Reshaping an antibody against Parascaris univalens gluconokinase

Target sequence: ISCLCFNFAAAEMTVKCIFVMGVSGCGKTTIGKCLADKFVAHFEDADDYHSEANRAKMSRGIALNDEDRYPWLQEVANLGKYSNGRIVIACSALKKNYRQILSAPLDDNYIFVYLNVERTRQVMNNSEFMSRIKRKAS

Starting antibody Fv: VH: EVQLVESGGGLVQPGGSLRLSCAASGFTISDYSMSWVRQAPGKGLEWVATINDSGDELYYLDSVKGRFTISRDSSKNTLYLQMNSLRAEDTAVYYCAPQEPFTFDYWGQGTLVTVSS VL: DIQMTQSPSSLSASVGDRVTITCKASQNIKMFLAWYQQKPGKAPKTLIYLARKLHTGVPSRFSGSGSGTDFTLTISSLQPEDFATYFCLQLYSKLLTFGQGTKVEIK

This is the structural model for those sequences.
């Protein structure tokens, strides 16, 4: 159980903010903490920044809508914007417009690491992480 | 183990100069923003200056701007504070600390600067 | 510059008391506030960061709350080792500012 499957180019080593994206249960937190250790970066889980109302919905299994998510996404974007130093943020916001909100205050100083879970059982059962890395061209 | 050792403090007359050093071990100072924070005897904490991780952004407390210069030598893993035109109100213990994204976790023991005639 | 005003400047309390310290920012600093504990002759120690997140190794009797301009540090049941001076720090701006401190003394 290791993050040694992730190798990044030298340019990626200089970005301020790394977003680790994927659906709930895909290993975002585990991978995010591993990347934070590798990059000597601070780790945050975006779920910690939900409103009380959003937390109540999630605890009852009720799906969040866009109106619930937008204030939350702005708070998460603020983590990237105002961090003094490198930060890794685990986040489940998969829609393109959500990613645009997260990255807007960061200019080109970010990357998205997208964890693809379509092969989840094969990847997780093999004790080996293979992730599809999606990068925004900068 | 992270360690920060400040040195270079002492007694100096108003208008004089001192250079403080902070020798760091257990981490590479160019991976972090590095800050000086001071505390006058019996008083609160006051941030003084920061140099960012790439070294191209320098920030200063307004009252020290133009008199103090923060710098570093990455080959010696050492942070510096050059203090010129010292005033009595600069009397304090000076701490160095790497600035984490949202806090200061590690601090040195401090070095005392006394500005007195 | 962002001003940080702590209240009270000092307080006296007994072991077991609930202690509340407040910090008010002169402008919206969102959640970018940390709380520190300092004992005489020692460097400050982080208690809380991002207004409410407990730093590693800090006892759960410490908690932080607030956002925007009004922030609170709470010690739910004061222990003998908690007699110290407490500071808030805003890290919203690149120009950092501490509150003036709150001294917690034994009654």
């Amino acid at each position: 159980i290791s993050c040694l499957c992730f190798n990044f180019a030298a340019a990626e080593m200089t970005v301020k903010c790394i977003f680790v994206m994927g659906v709930s249960g895909c290993g975002k937190t585990t991978i995010g903490k591993c990347l934070a250790d590798k990059f000597v970066a601070h780790f945050e889980d975006a779920d910690d920044y939900h409103s009380e109302a959003n937390r109540a919905k999630m605890s009852r299994g009720i799906a969040l809508n866009d109106e619930d998510r937008y204030p939350w996404l702005q708070e998460v974007a603020n983590l990237g914007k105002y961090s003094n130093g490198r930060i890794v943020i685990a986040c489940s916001a998969l829609k393109k417009n959500y990613r645009q909100i997260l990255s807007a205050p960061l200019d080109d100083n970010y990357i998205f690491v997208y964890l693809n879970v379509e092969r989840t059982r094969q990847v997780m059962n093999n004790s080996e992480f293979m992730s599809r890395i999606k990068r925004k061209a900068s | 183990e992270v360690q920060l050792v400040e040195s270079g403090g002492g007694l100096v007359q108003p208008g004089g100069s001192l250079r403080l050093s902070c020798a760091a071990s257990g981490f590479t100072i160019s991976d972090y923003s590095m800050s000086w924070v001071r505390q006058a005897p019996g008083k609160g904490l006051e941030w003084v200056a920061t140099i960012n991780d790439s070294g191209d952004e320098l920030y200063y407390l307004d009252s020290v701007k133009g008199r103090f210069t923060i710098s570093r030598d990455s080959s010696k893993n050492t942070l510096y504070l050059q203090m010129n035109s010292l005033r009595a109100e600069d009397t304090a213990v000076y701490y160095c600390a790497p600035q984490e994204p949202f806090t200061f976790d590690y601090w040195g023991q401090g070095t005392l600067v006394t500005v007195s005639s | 510059d962002i001003q940080m005003t702590q209240s009270p400047s000092s307080l006296s309390a007994s072991v077991g008391d609930r202690v509340t310290i407040t910090c008010k920012a002169s402008q919206n600093i969102k959640m970018f506030l940390a709380w520190y504990q300092q004992k005489p002759g020692k460097a400050p120690k982080t208690l809380i960061y991002l207004a409410r997140k407990l730093h590693t190794g800090v006892p759960s009797r410490f908690s932080g709350s607030g956002s925007g301009t009004d922030f609170t540090l709470t010690i739910s049941s004061l222990q003998p080792e908690d007699f110290a001076t407490y500071f808030c720090l805003q890290l919203y701006s690149k120009l950092l500012t501490f509150g003036q401190g709150t001294k917690v003394e034994i009654k």

The site on this gluconokinase spans helix residues D48, Y49, E75, N78, L79 and Y82, strand residues H42, E44 and I87, and loop residues V40 and S83 to R86. Binder residues are marked HC (heavy chain) or LC (light chain) and numbered sequentially along each chain; unmarked residues are the target's. No binder here has been made or tested, so all structures and binding effects are predictions. Each design modifies the running best, initially the starting antibody, and is compared with it.

1. Q: HC Y32 rests against V40, and LC K30 against N78 and Y82. Would HC Y32H with LC K30R be a step backward? A: No, the prediction is more like standing still, and neither is kept. The histidine has no lasting contact and the arginine reaches only N78, suggesting that the lost contacts matter little here.

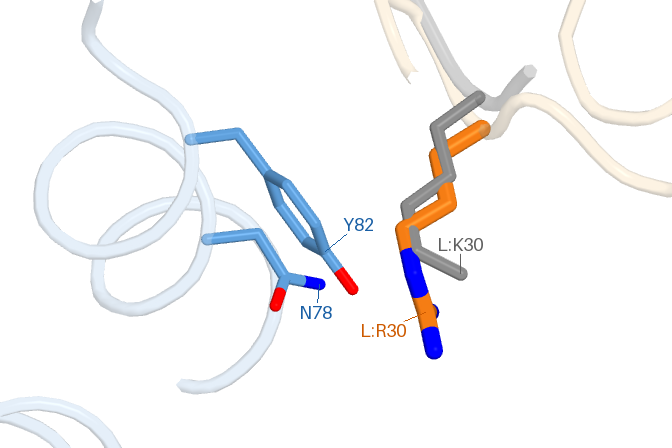
LC K30R beside target N78 and Y82, with the old side chain gray, the new one orange and target residues blue. Here and below, any dashes link polar atoms that lie close in one sampled model; the discussion ignores those that don't recur across predictions.

2. Q: LC F32 lies against N78 and Y82, and framework residue LC Y49 against H42. Is LC F32Y with LC Y49L positive, negative or null for affinity? A: Strongly negative, as predicted. No reliable binding arrangement emerges. The added hydroxyl may crowd the helix, or leucine may cover H42 poorly.

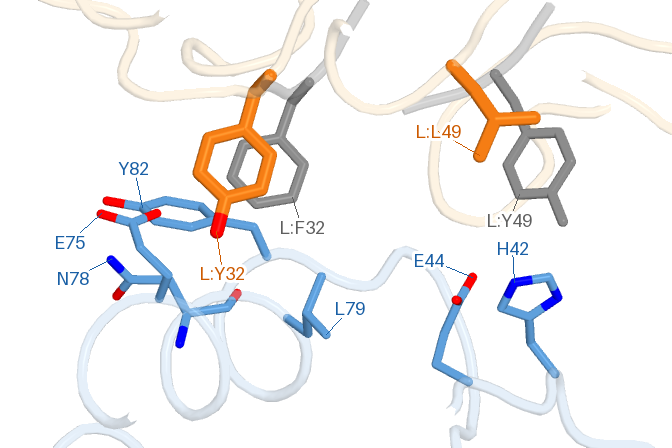
LC F32Y and LC Y49L with target H42, N78, L79 and Y82.

3. Q: LC M31 touches target Y49 and L79, while LC Y92 packs and hydrogen-bonds with Y82. Does binding get worse or better with LC M31A and LC Y92R? A: Much worse, the prediction says, with no dependable placement on the target. Both replacements remove hydrophobic surface, a plausible cause.

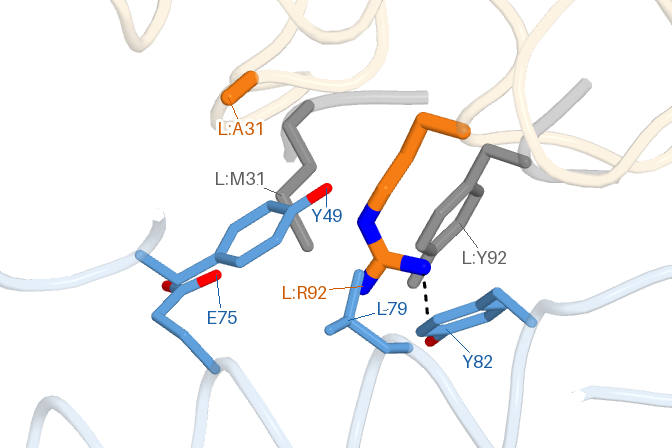
LC M31A and LC Y92R with target Y49, L79 and Y82.

4. Q: HC Y32 touches V40, HC F102 nestles among H42, L79, S83 and I87, and LC F32 meets N78 and Y82. What do HC Y32I, HC F102Y and LC F32L do to complex formation? A: It is predicted to be heavily disfavoured, and the antibody's position becomes uncertain. Burying a hydroxyl beside L79 and I87 could be costly, as could losing the ring against Y82.

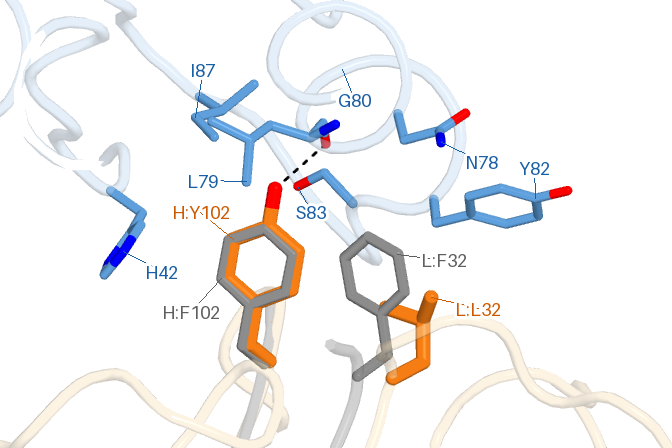
HC F102Y and LC F32L with target H42, L79, Y82 and I87.

5. Q: HC S33 hydrogen-bonds to N84. HC P101 contacts H42, S83 and N84, bonding backbone to backbone with the last, and HC F102 sits by L79 and I87. Would HC S33D, HC P101N and HC F102L be a step backward? A: Yes, predicted binding worsens sharply, leaving no credible complex. Losing proline's rigidity and phenylalanine's bulk may unsettle CDR-H3, though the new charge could also contribute.

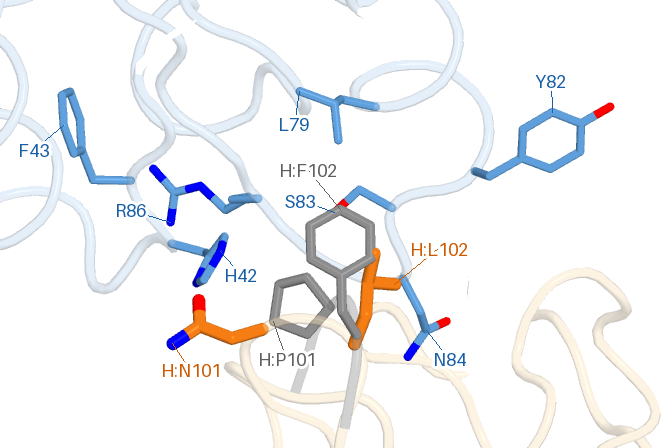
HC F102L and HC P101N laid onto the earlier design's pose, by target H42, L79, S83 and N84.

6. Q: LC M31 leans on target Y49 and L79, and LC Y92 packs and hydrogen-bonds with Y82. How do LC M31Y and LC Y92I rate for affinity? A: Positive, by prediction, and both enter the running best. The new tyrosine keeps methionine's partners, adds E75 and hydrogen-bonds to its backbone, which may explain the gain. Isoleucine still packs against Y82, so the old hydrogen bond there appears dispensable.

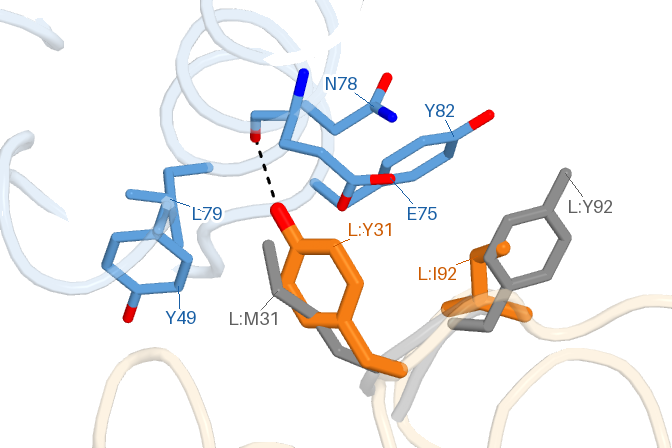
LC M31Y and LC Y92I with target Y49, E75, L79 and Y82.

7. Q: In CDR-L2, LC L50 touches L79, and LC K53 forms salt bridges with E44 and D48. Is binding worse or better with LC L50V and LC K53V? A: Far worse in the model, which finds no convincing fit. Valine cannot pair with the two acids, and the shorter LC V50 may fall short of L79.

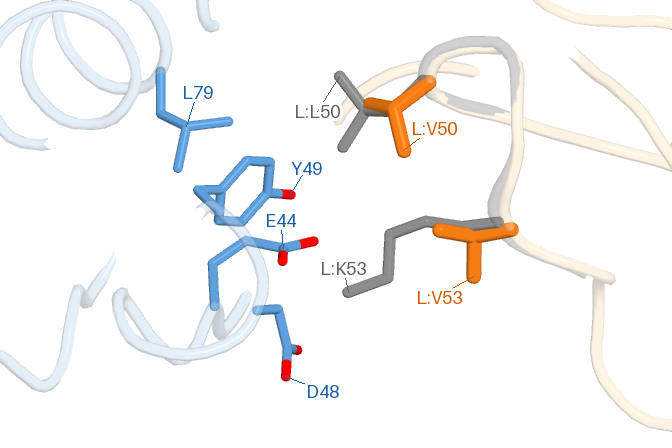
LC K53V and LC L50V laid onto the earlier design's pose, by target E44, D48 and L79.

8. Q: HC E100 only grazes N84, and LC K30 lies along N78 and Y82. What follows for complex formation from HC E100S and LC K30H? A: It is predicted to be favoured, and both join the running best. Serine remains marginal, while histidine packs against N78 and hydrogen-bonds to it. That bond may help, as may removing an acid near an acidic target surface.

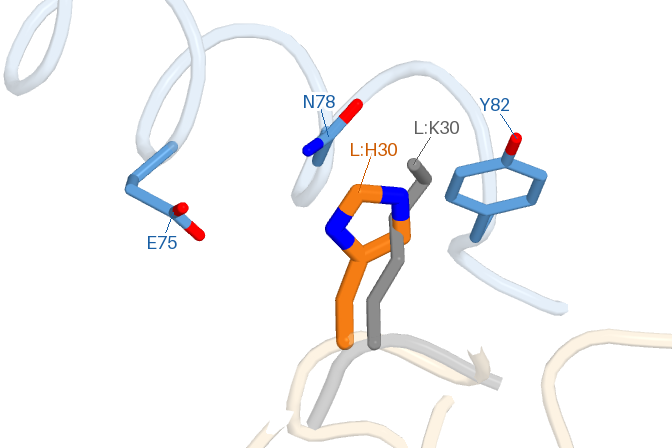
LC K30H with target E75, N78 and Y82.

9. Q: HC P101 fits against H42 and S83 to G85, with its backbone bond to N84, and LC L50 touches L79. Would HC P101V with LC L50I be a step backward? A: Yes, a large predicted one, with no trustworthy pose. Both new side chains branch close to the backbone, which may suit these snug positions poorly.

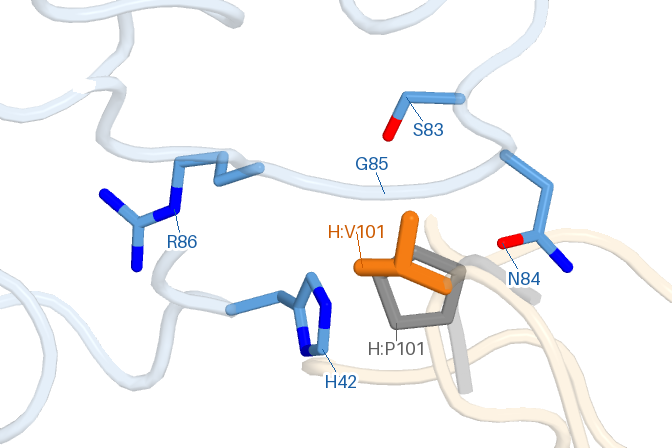
HC P101V with target H42, S83, N84 and G85.

10. Q: HC P101 holds the N84 loop, and LC I92 rests on Y82. How would you rate HC P101Y with LC I92L for affinity? A: Very negative, according to the model, which cannot settle on a complex. Tyrosine may be too bulky for proline's place, although leucine's different shape could also matter.

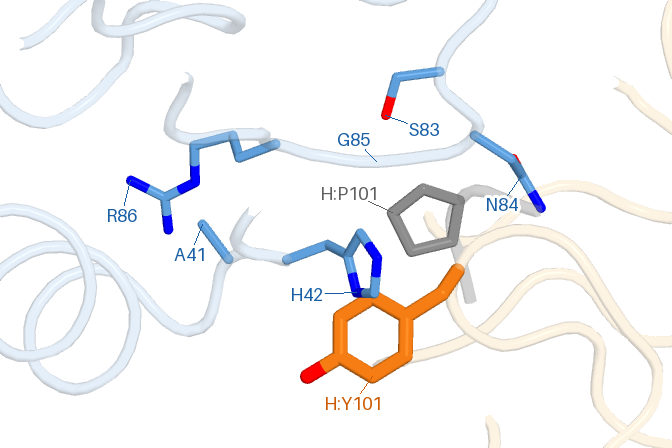
HC P101Y with target H42, S83, N84 and G85.

11. Q: HC P101 meets H42 and the N84 loop, and LC H30 hydrogen-bonds to N78. Does binding get worse or better with HC P101V and LC H30Y? A: It is expected to get much worse, and the placement is again unreliable. Every design lacking this proline has fared likewise, which points to its ring, although it is never replaced alone.

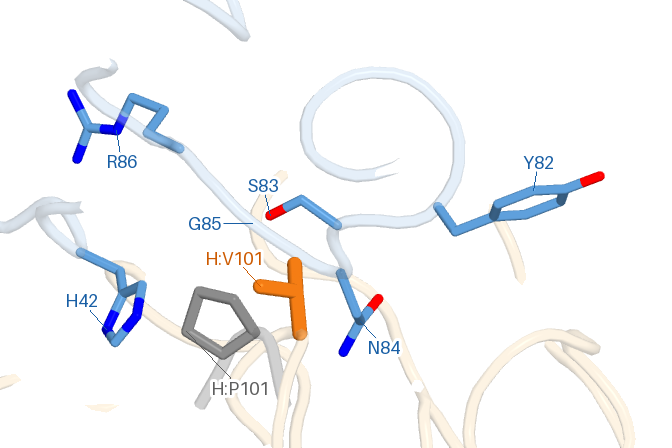
HC P101V laid onto the earlier design's pose, by target H42, S83, N84 and G85.

12. Q: HC F102, LC F32 and LC L50 all touch L79, among other residues. How does complex formation respond to HC F102L, LC F32Y and LC L50R? A: It is predicted to be strongly disfavoured, with no clear binding mode. A smaller side chain, a hydroxyl and a charge together probably spoil the hydrophobic enclosure of L79.

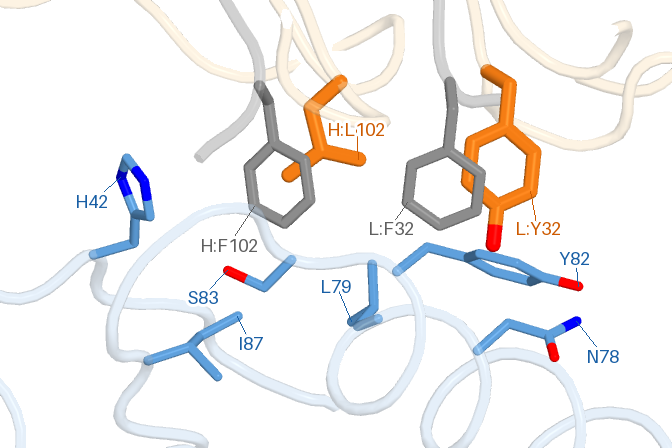
HC F102L and LC F32Y with target H42, L79, Y82 and I87.

13. Q: HC Q99 and LC H30 pack and hydrogen-bond with N84 and N78 respectively, while LC Y49 skims H42 and E44. Would HC Q99E, LC H30K and LC Y49F be a step backward? A: Yes, predicted binding worsens. Glutamate keeps the N84 contacts and phenylalanine packs against H42, but lysine touches N78 and Y82 without a hydrogen bond. HC P101 loses its backbone bond to N84, and HC S33 switches to that residue's backbone. The lost bonds may explain the decline.

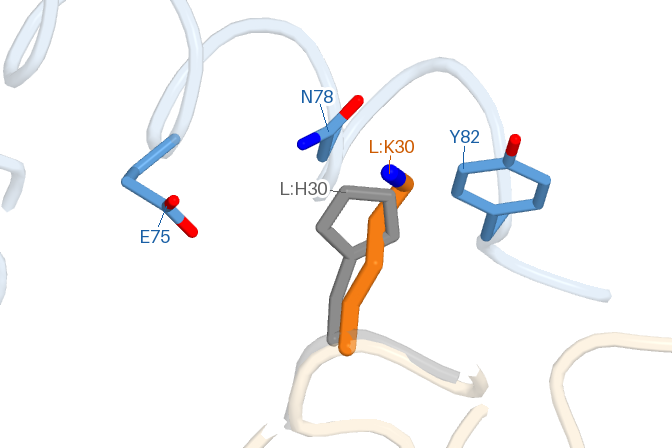
LC H30K with target E75, N78 and Y82.

14. Q: HC I29 has no lasting target contact, HC D31 touches V40, and HC S33 hydrogen-bonds to N84. Are HC I29F, HC D31V and HC S33N positive, negative or null for affinity? A: Positive, as modelled, and all three enter the running best. Phenylalanine stays off the target, valine gives V40 a nonpolar partner, and asparagine bonds to the N84 backbone. HC D53 gains a salt bridge with R86, and the HC P101 and LC L91 backbones gain bonds to N84, though HC Q99 stops packing there. This richer network plausibly helps.

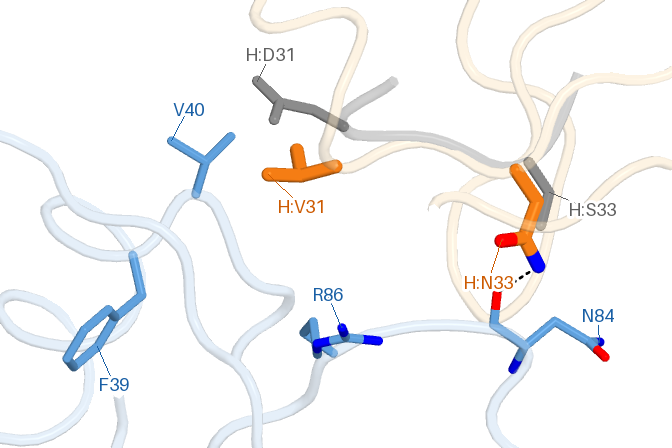
HC D31V and HC S33N with target V40, N84 and R86.

15. Q: LC Y31 covers target Y49, E75 and L79 and bonds to the E75 backbone, while LC L95 makes no steady contact. Is binding worse or better with LC Y31R and LC L95P? A: Worse, the model predicts. Arginine touches target Y49 and forms a salt bridge with E75, and LC H30 picks up Y82. These apparently do not repay the lost L79 packing and backbone bond, though the proline, still off the target, could act indirectly.

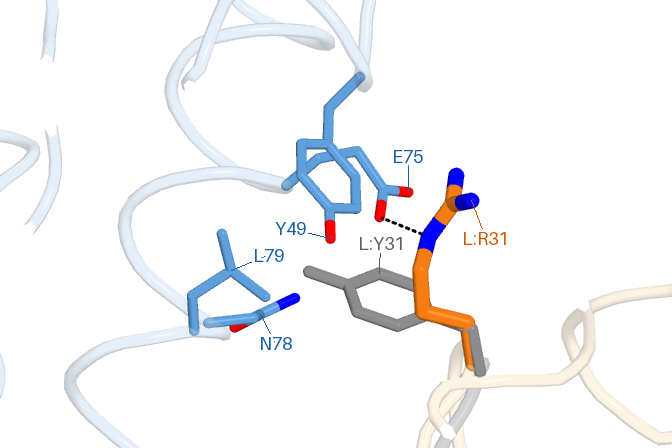
LC Y31R with target Y49, E75 and L79.

16. Q: LC Y31 spans target Y49, E75 and L79, and LC Y49 rests on H42. What do LC Y31K and LC Y49N mean for complex formation? A: It is predicted to be disfavoured. Lysine merely brushes E75 and asparagine loses steady contact. HC Q99 regains packing on N84, but LC K94 loses its hydrogen bond there. Giving up two aromatic contacts is the likely cost.

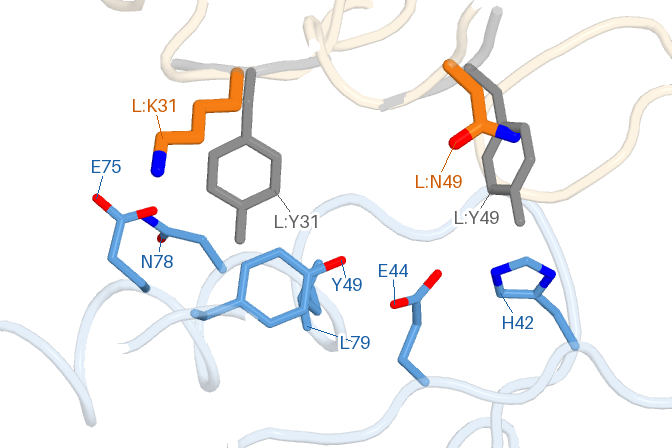
LC Y31K and LC Y49N with target H42, Y49, E75 and L79.

Design 14 is the overall best, with a confidently modelled interface and far better predicted binding than the start. It carries HC I29F, HC D31V, HC S33N, HC E100S, LC K30H, LC M31Y and LC Y92I.

Final antibody Fv: VH: EVQLVESGGGLVQPGGSLRLSCAASGFTFSVYNMSWVRQAPGKGLEWVATINDSGDELYYLDSVKGRFTISRDSSKNTLYLQMNSLRAEDTAVYYCAPQSPFTFDYWGQGTLVTVSS VL: DIQMTQSPSSLSASVGDRVTITCKASQNIHYFLAWYQQKPGKAPKTLIYLARKLHTGVPSRFSGSGSGTDFTLTISSLQPEDFATYFCLQLISKLLTFGQGTKVEIK

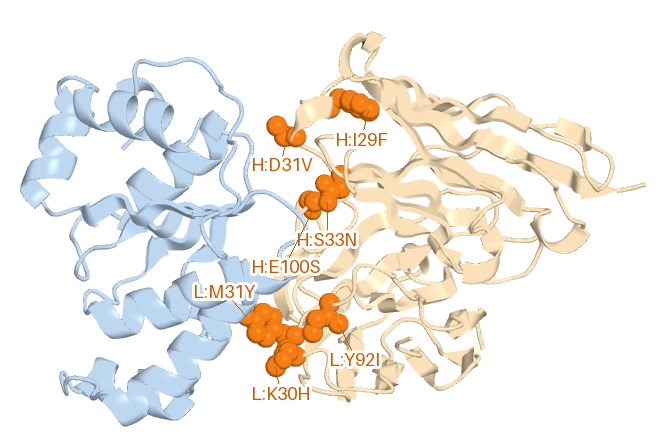
The whole final complex, with the target pale blue, the binder pale orange and side chains that differ from the start as orange spheres.

Since replacements come in groups, preferences at single positions are inferences. The predictions favour a hydrophobic centre, with HC F102, LC F32 and LC L50 around L79, LC I92 on Y82, and LC Y31 adding both an aromatic ring and a hydrogen bond to the E75 backbone. They favour rigid HC P101 against the N84 loop, supported by hydrogen bonds from HC N33, LC K94 and the LC L91 backbone. At the edges, they favour complementary charges, LC K53 for E44 and D48 and HC D53 for R86, along with nonpolar HC V31 on V40 and an aromatic at LC 49 by H42. Histidine at LC 30 also features in the better designs, though its N78 bond is absent from the final interface. They argue against replacing HC P101, shrinking or adding polarity to HC F102, LC F32 or LC L50, removing the charge of LC K53, and trading LC Y31 for a basic side chain.